The surface this minibinder covers is a stretch of helices on a DUF1292 domain-containing protein from Clostridium, where exposed hydrophobic side chains lie among polar and charged ones.

The target sequence: MNAKEFLDKEKTTYGNLYSELIFVLDDIEDLSEDSTLKERAYYKNIKILKKYNDLLDKLSREVPEKKSFLSFLNKSKENEIIKECEDFKKTYKDSLDKIFVCSKCMCVKCIRECGFNPCLSCNKTGKVNYCDKENTNLIVFKNFIKQQYNNETNENEPLEILCEVEMLDMDKRFRIIKEVLSGEQLVLEYVYNIKDGDLYNSIDDVDLFNEIIDIYESNKI

The 66-residue starting binder: MKLSIEEKLKLFLEHGFPEPYEAEENEDGNILFRTSFFDYEFDGDILYEYDLDGNYLRSKKLRRRR

The binder meets this surface with loops and strands. Each step below swaps residues in the parent, the best binder so far. Structures and outcomes are all computed, by comparing scores for predicted interfaces, and nothing is measured.

## Step 1: Position 58

What does R58M do? The binder's Arg58, on a strand, hydrogen-bonds to the target's Ser19 and rests against its Phe23.

The predicted effect is strongly negative, and no reliable binding pose emerges. Methionine keeps a long, flexible chain but lacks arginine's charged, hydrogen-bonding tip, which probably matters here.

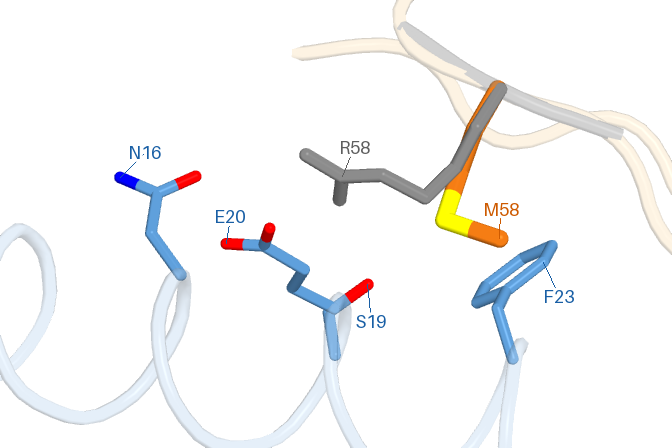
R58M near the target's Ser19 and Phe23, with the old side chain gray, the new one orange and target residues blue. Each close-up shows one of several predicted models, with close polar atoms joined by dashes; the text goes by what most predictions agree on, which may be fewer bonds.

## Step 2: Positions 36, 37 and 49

How does S36I+F37V+E49K fare? In a binder loop, Ser36 hydrogen-bonds to the target's Asp57, and Phe37 lies against the target's Lys11, Gly15, Asn53 and Asp57. On a strand, Glu49 hydrogen-bonds to the target's Ser19 and touches its Phe23.

The trio is predicted to diminish binding sharply, leaving the placement uncertain. Losing a hydroxyl, shrinking a ring and reversing a charge could each contribute.

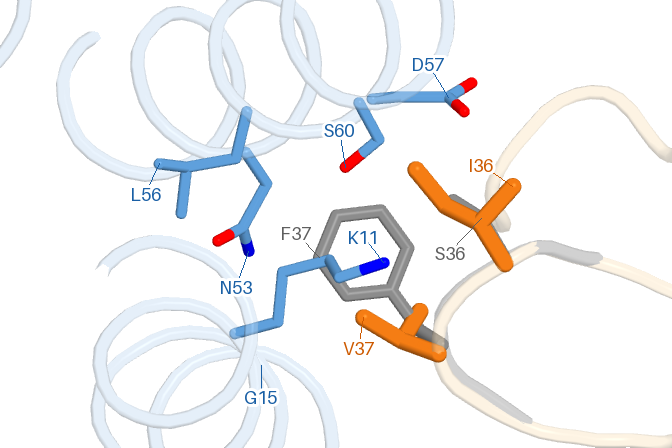
F37V and S36I with the target's Lys11, Gly15, Asn53 and Asp57.

## Step 3: Position 36

What about S36Y alone? It replaces the small serine that bonds to the target's Asp57 with a large aromatic residue.

In this parent it is predicted to be very harmful. With no dependable model of the complex, there are no contacts to explain why.

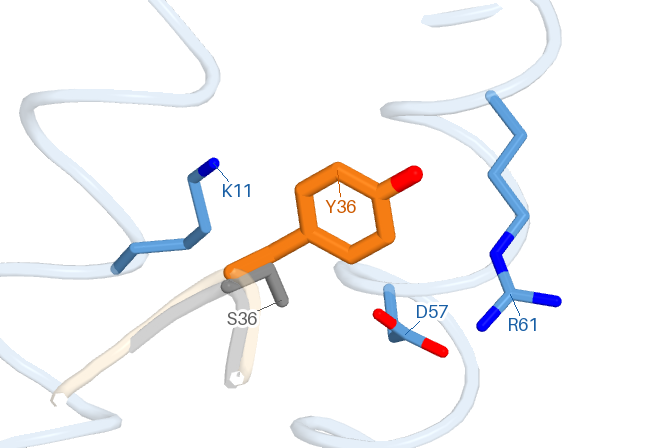
S36Y with the target's Lys11, Asp57 and Arg61.

## Step 4: Positions 57 and 58

How does L57N+R58L compare? The binder's Leu57 has no consistent contact, while Arg58 reaches the target's Ser19 and Phe23.

The pair is inferior by the score. Leu58 still touches the target's Phe23, now joined by the binder's Tyr40, but the hydrogen bond to Ser19 is gone. Asn57 makes no lasting contact. Packing alone seems a poor substitute for arginine, though both swaps may play a part.

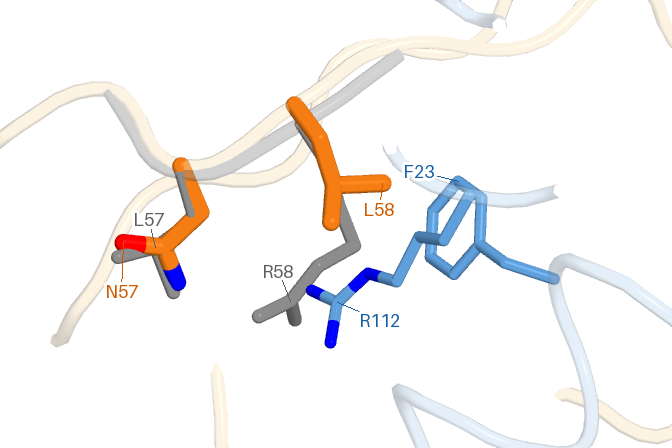
R58L and L57N with the target's Phe23 and Arg112.

## Step 5: Positions 15, 36 and 49

What follows from H15Q+S36K+E49D? The binder's helical His15 grazes the target's Ile22 and Asp26, while Ser36 and Glu49 bond to the target's Asp57 and Ser19, respectively.

The predicted effect is heavily negative, and the binder finds no settled position. The shorter acid at 49 is one suspect among the three swaps.

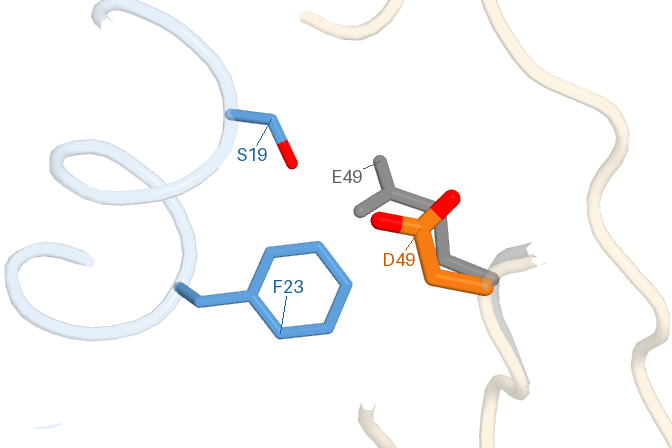
E49D with the target's Ser19 and Phe23.

## Step 6: Positions 15, 37 and 38

Where does H15E+F37D+F38H lead? It alters the lightly touching His15 and two loop rings: Phe37, and Phe38, which covers the target's Gly15, Asn16 and Ser19.

This variant is far inferior by the score and cannot be placed with confidence. Glycine leaves an open patch on a helix that broad rings can cover, so more polar replacements plausibly fit poorly. The new acids may also be repelled by the target's Asp26 and Asp57.

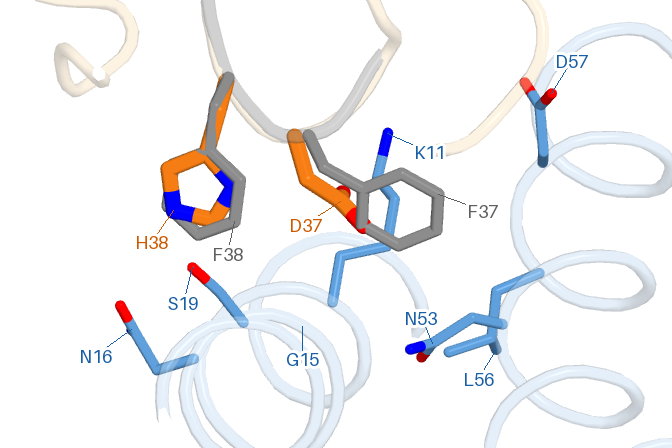
F37D and F38H around the target's Gly15, Asn16, Ser19 and Asp57.

## Step 7: Positions 16 and 36

What happens with G16R+S36Q? The binder's Gly16, in a loop, hydrogen-bonds through its backbone to the target's Tyr18, and Ser36 bonds to the target's Asp57.

Together they are predicted to diminish binding greatly, and no clear pose forms. Glycine allows close approaches and backbone angles that other residues resist, which may matter here, although Gln36 could share the blame.

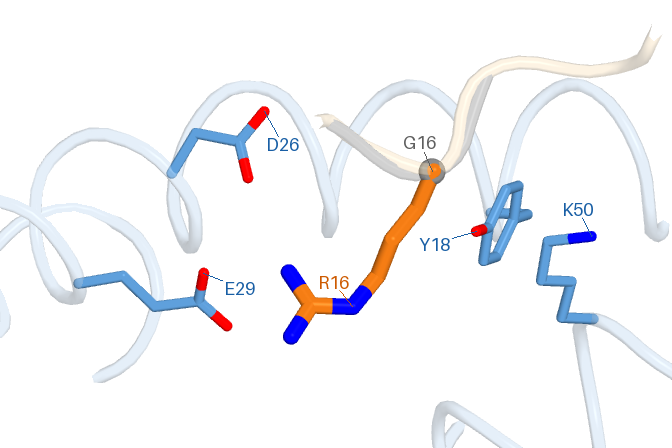
G16R with the target's Tyr18, Asp26, Glu29 and Lys50.

## Step 8: Positions 16 and 58

And G16E+R58Y? This replaces the glycine that bonds to the target's Tyr18 and the arginine beside its Ser19 and Phe23.

The combination is predicted to be severely harmful, with no trustworthy pose. Tyrosine can hydrogen-bond but lacks arginine's charge and flexibility, and glutamate may strain the loop.

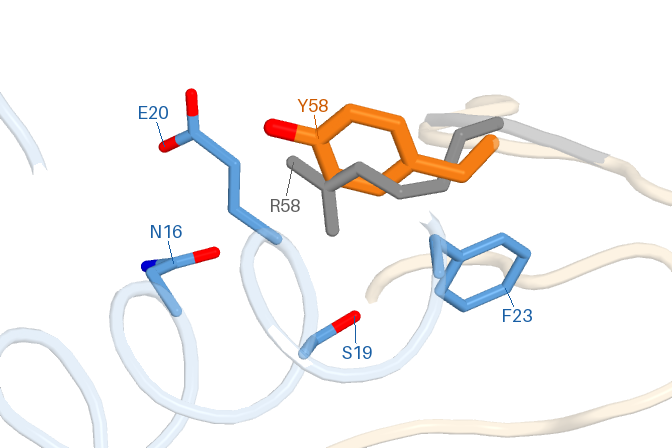
R58Y with the target's Asn16, Ser19, Glu20 and Phe23.

## Step 9: Position 49

What is the effect of E49M? The binder's Glu49 both bonds to the target's Ser19 and leans on its Phe23.

This single swap is predicted to diminish binding steeply, and the pose becomes uncertain. Methionine has similar reach but is a poor hydrogen-bond acceptor, suggesting that the carboxylate is important.

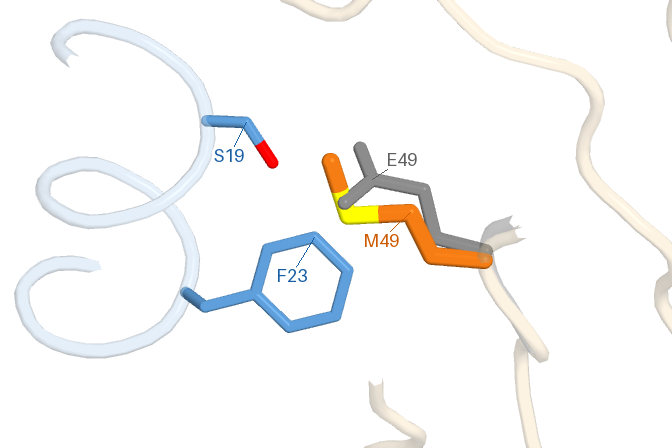
E49M with the target's Ser19 and Phe23.

## Step 10: Position 18

How does P18M fare? The binder's Pro18 sits in a loop and makes no regular contact with the target.

The predicted effect is positive, and this design becomes the parent. Met18 reaches the target's Asn53 and Asp54. Its longer, flexible side chain probably helps by covering surface that proline leaves unused.

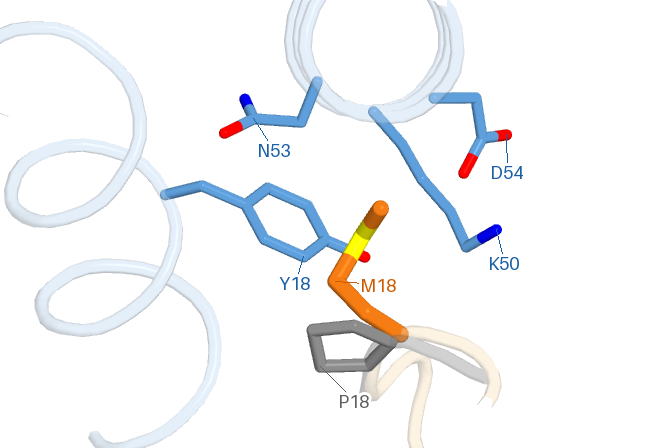
P18M with the target's Tyr18, Lys50, Asn53 and Asp54.

## Step 11: Positions 22, 36 and 49

What does E22D+S36A+E49Q bring? The binder's Glu22 has no stable contact. Ser36 bonds to the target's Asp57 and, through a backbone hydrogen bond, its Lys11. Glu49 meets the target's Ser19 and Phe23.

The set is predicted to be harmful. Ala36 keeps the backbone bond but loses the one to Asp57, Gln49 preserves glutamate's contacts, and Asp22 adds none. The lost bond or the missing charge at 49 could be responsible.

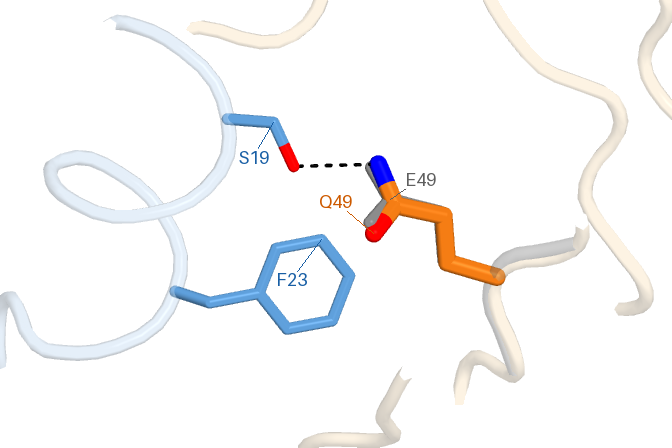
E49Q with the target's Ser19 and Phe23.

## Step 12: Positions 17 and 57

How about F17H+L57Q? The binder's loop residue Phe17 rests on the target's Ile22 and Phe23, while Leu57 has no steady partner.

The pair is predicted to boost binding, and both swaps carry forward. His17 keeps the same packing, and Gln57 brushes the target's Asn16. Elsewhere, the binder's His15 gains a hydrogen bond to the target's Asp26, Met18 meets the target's Tyr18, and Phe37 packs against the target's Asp57. The interface may be settling more snugly, though neither swap can be credited alone.

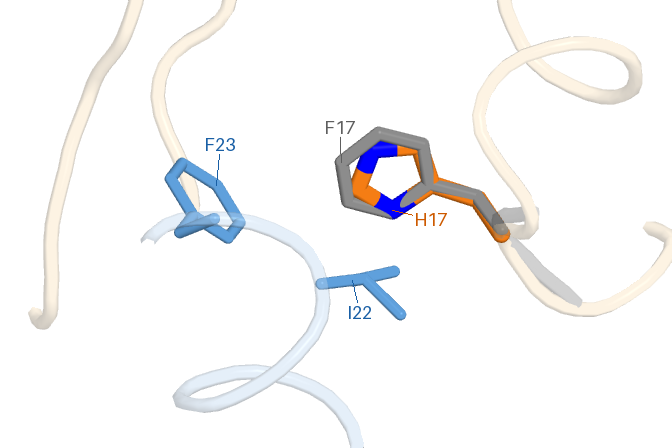
F17H with the target's Ile22 and Phe23.

## Step 13: Positions 49 and 53

What comes of E49D+D53E? The binder's Glu49 contacts the target's Ser19 and Phe23, and the binder's Asp53, in a loop, has no persistent contact.

The result is much inferior by the score. Yet Asp49 keeps both partners, the binder's Tyr40 now reaches them too, and Glu53 stays uninvolved. The contacts do not explain the drop, though a shorter acid may force a less favorable fit.

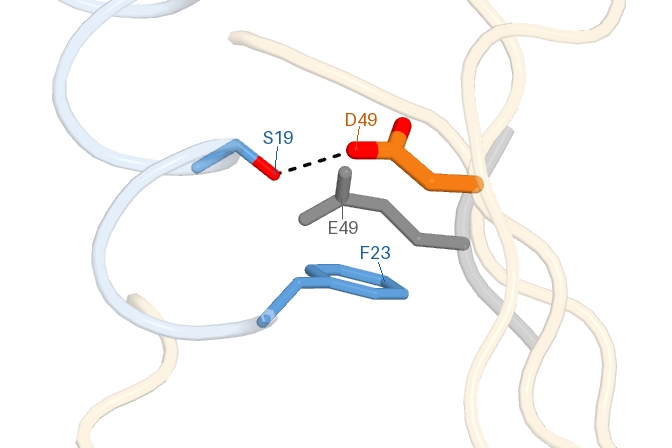
E49D beside the target's Ser19 and Phe23.

## Step 14: Positions 36, 52 and 61

What does S36Y+L52H+K61R do? Ser36 bonds to the target's Asp57, while the binder's Leu52 and Lys61 have no regular contacts.

This design is superior by the score and becomes the parent. Tyr36 gives up serine's bond but spreads across the target's Lys11, Leu56, Asp57 and Ser60, with a backbone hydrogen bond to Lys11. His52 skims that lysine, and Arg61 finds no steady partner. The binder's Met18 gains the target's Lys50, while Phe37 loses the target's Asp57.

The ring's broad coverage is a plausible source of the gain. However, S36Y alone scored far below its parent in step 3, so any benefit apparently depends on the accompanying or earlier swaps.

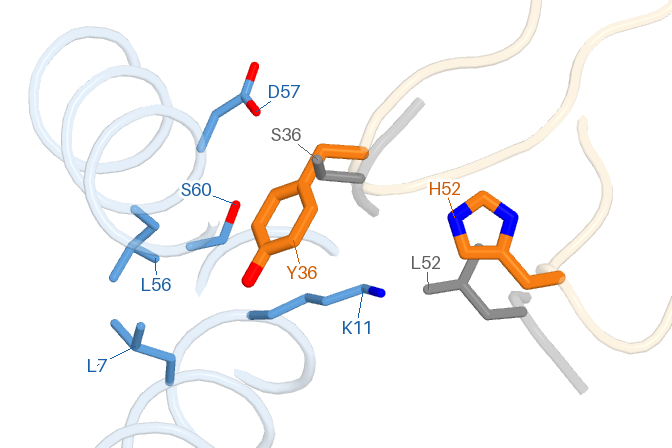
S36Y and L52H with the target's Lys11, Leu56, Asp57 and Ser60.

## Step 15: Positions 16 and 47

How does G16E+L47I turn out? Gly16 makes its backbone bond to the target's Tyr18, and the binder's Leu47, on a strand, only grazes the target's Phe23.

The predicted effect is strongly negative, with no convincing pose. Every variant replacing Gly16 has scored poorly, which suggests the loop needs glycine, though that swap is never made alone.

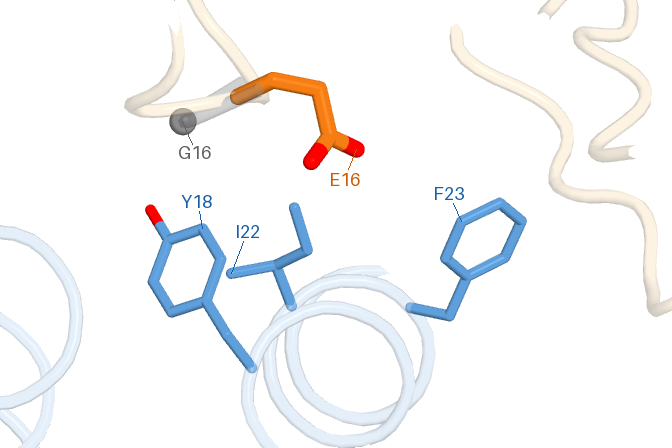
G16E with the target's Tyr18, Ile22 and Phe23.

## Step 16: Positions 37, 38 and 60

What happens with F37V+F38I+K60R? The binder's two phenylalanines flank the target's Gly15, and its Lys60, on a strand, packs against the target's Phe23 and forms a salt bridge with its Asp26.

These swaps are predicted to be very harmful, and the complex loses a well-defined pose. Arginine keeps the charge, so a likelier cause is that short, branched side chains cannot cover what the rings did.

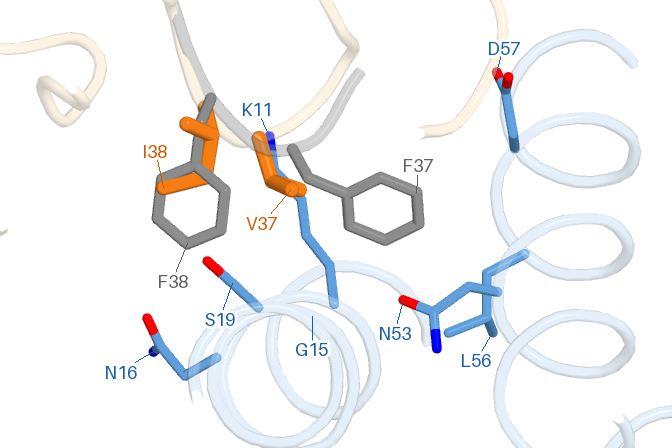
F37V and F38I around the target's Lys11, Gly15, Ser19 and Leu56.

## What this target wants

The best design comes from step 14 and carries F17H+P18M+S36Y+L52H+L57Q+K61R. It scores far above the start, with a confidently predicted interface.

Its sequence: MKLSIEEKLKLFLEHGHMEPYEAEENEDGNILFRTYFFDYEFDGDILYEYDHDGNYQRSKRLRRRR

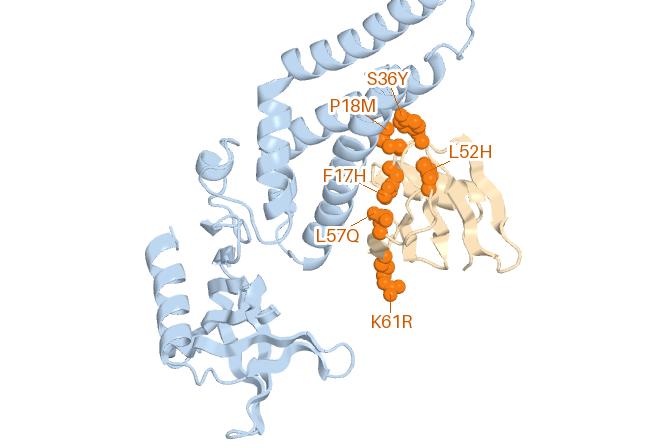
The final complex, with the target pale blue, the binder pale orange and side chains that differ from the start as orange spheres.

The predictions favor broad side chains on the binder's loops: Phe37 and Phe38 over the target's Gly15, Met18 reaching the target's Tyr18, Lys50, Asn53 and Asp54, and, in this final context, Tyr36 extending to the target's Leu56 and Ser60. Glycine appears preferred at binder position 16, while histidine serves at 17 against the target's Ile22 and Phe23.

On the strands, they favor long, charged side chains that both pack and make polar bonds. The binder's Glu49 and Arg58 lie against the target's Phe23 and bond to its Ser19, with Arg58 also forming a salt bridge to the target's Glu20. The target's Asp26 is met by the binder's His15, Lys60 and Arg65, although Arg65 also sits near a like charge, the target's Lys38.

The predictions argue against hydrophobic replacements at 49 or 58 and, less directly because other swaps came along, against shortening Glu49, replacing Gly16 or giving up the rings at 37 and 38.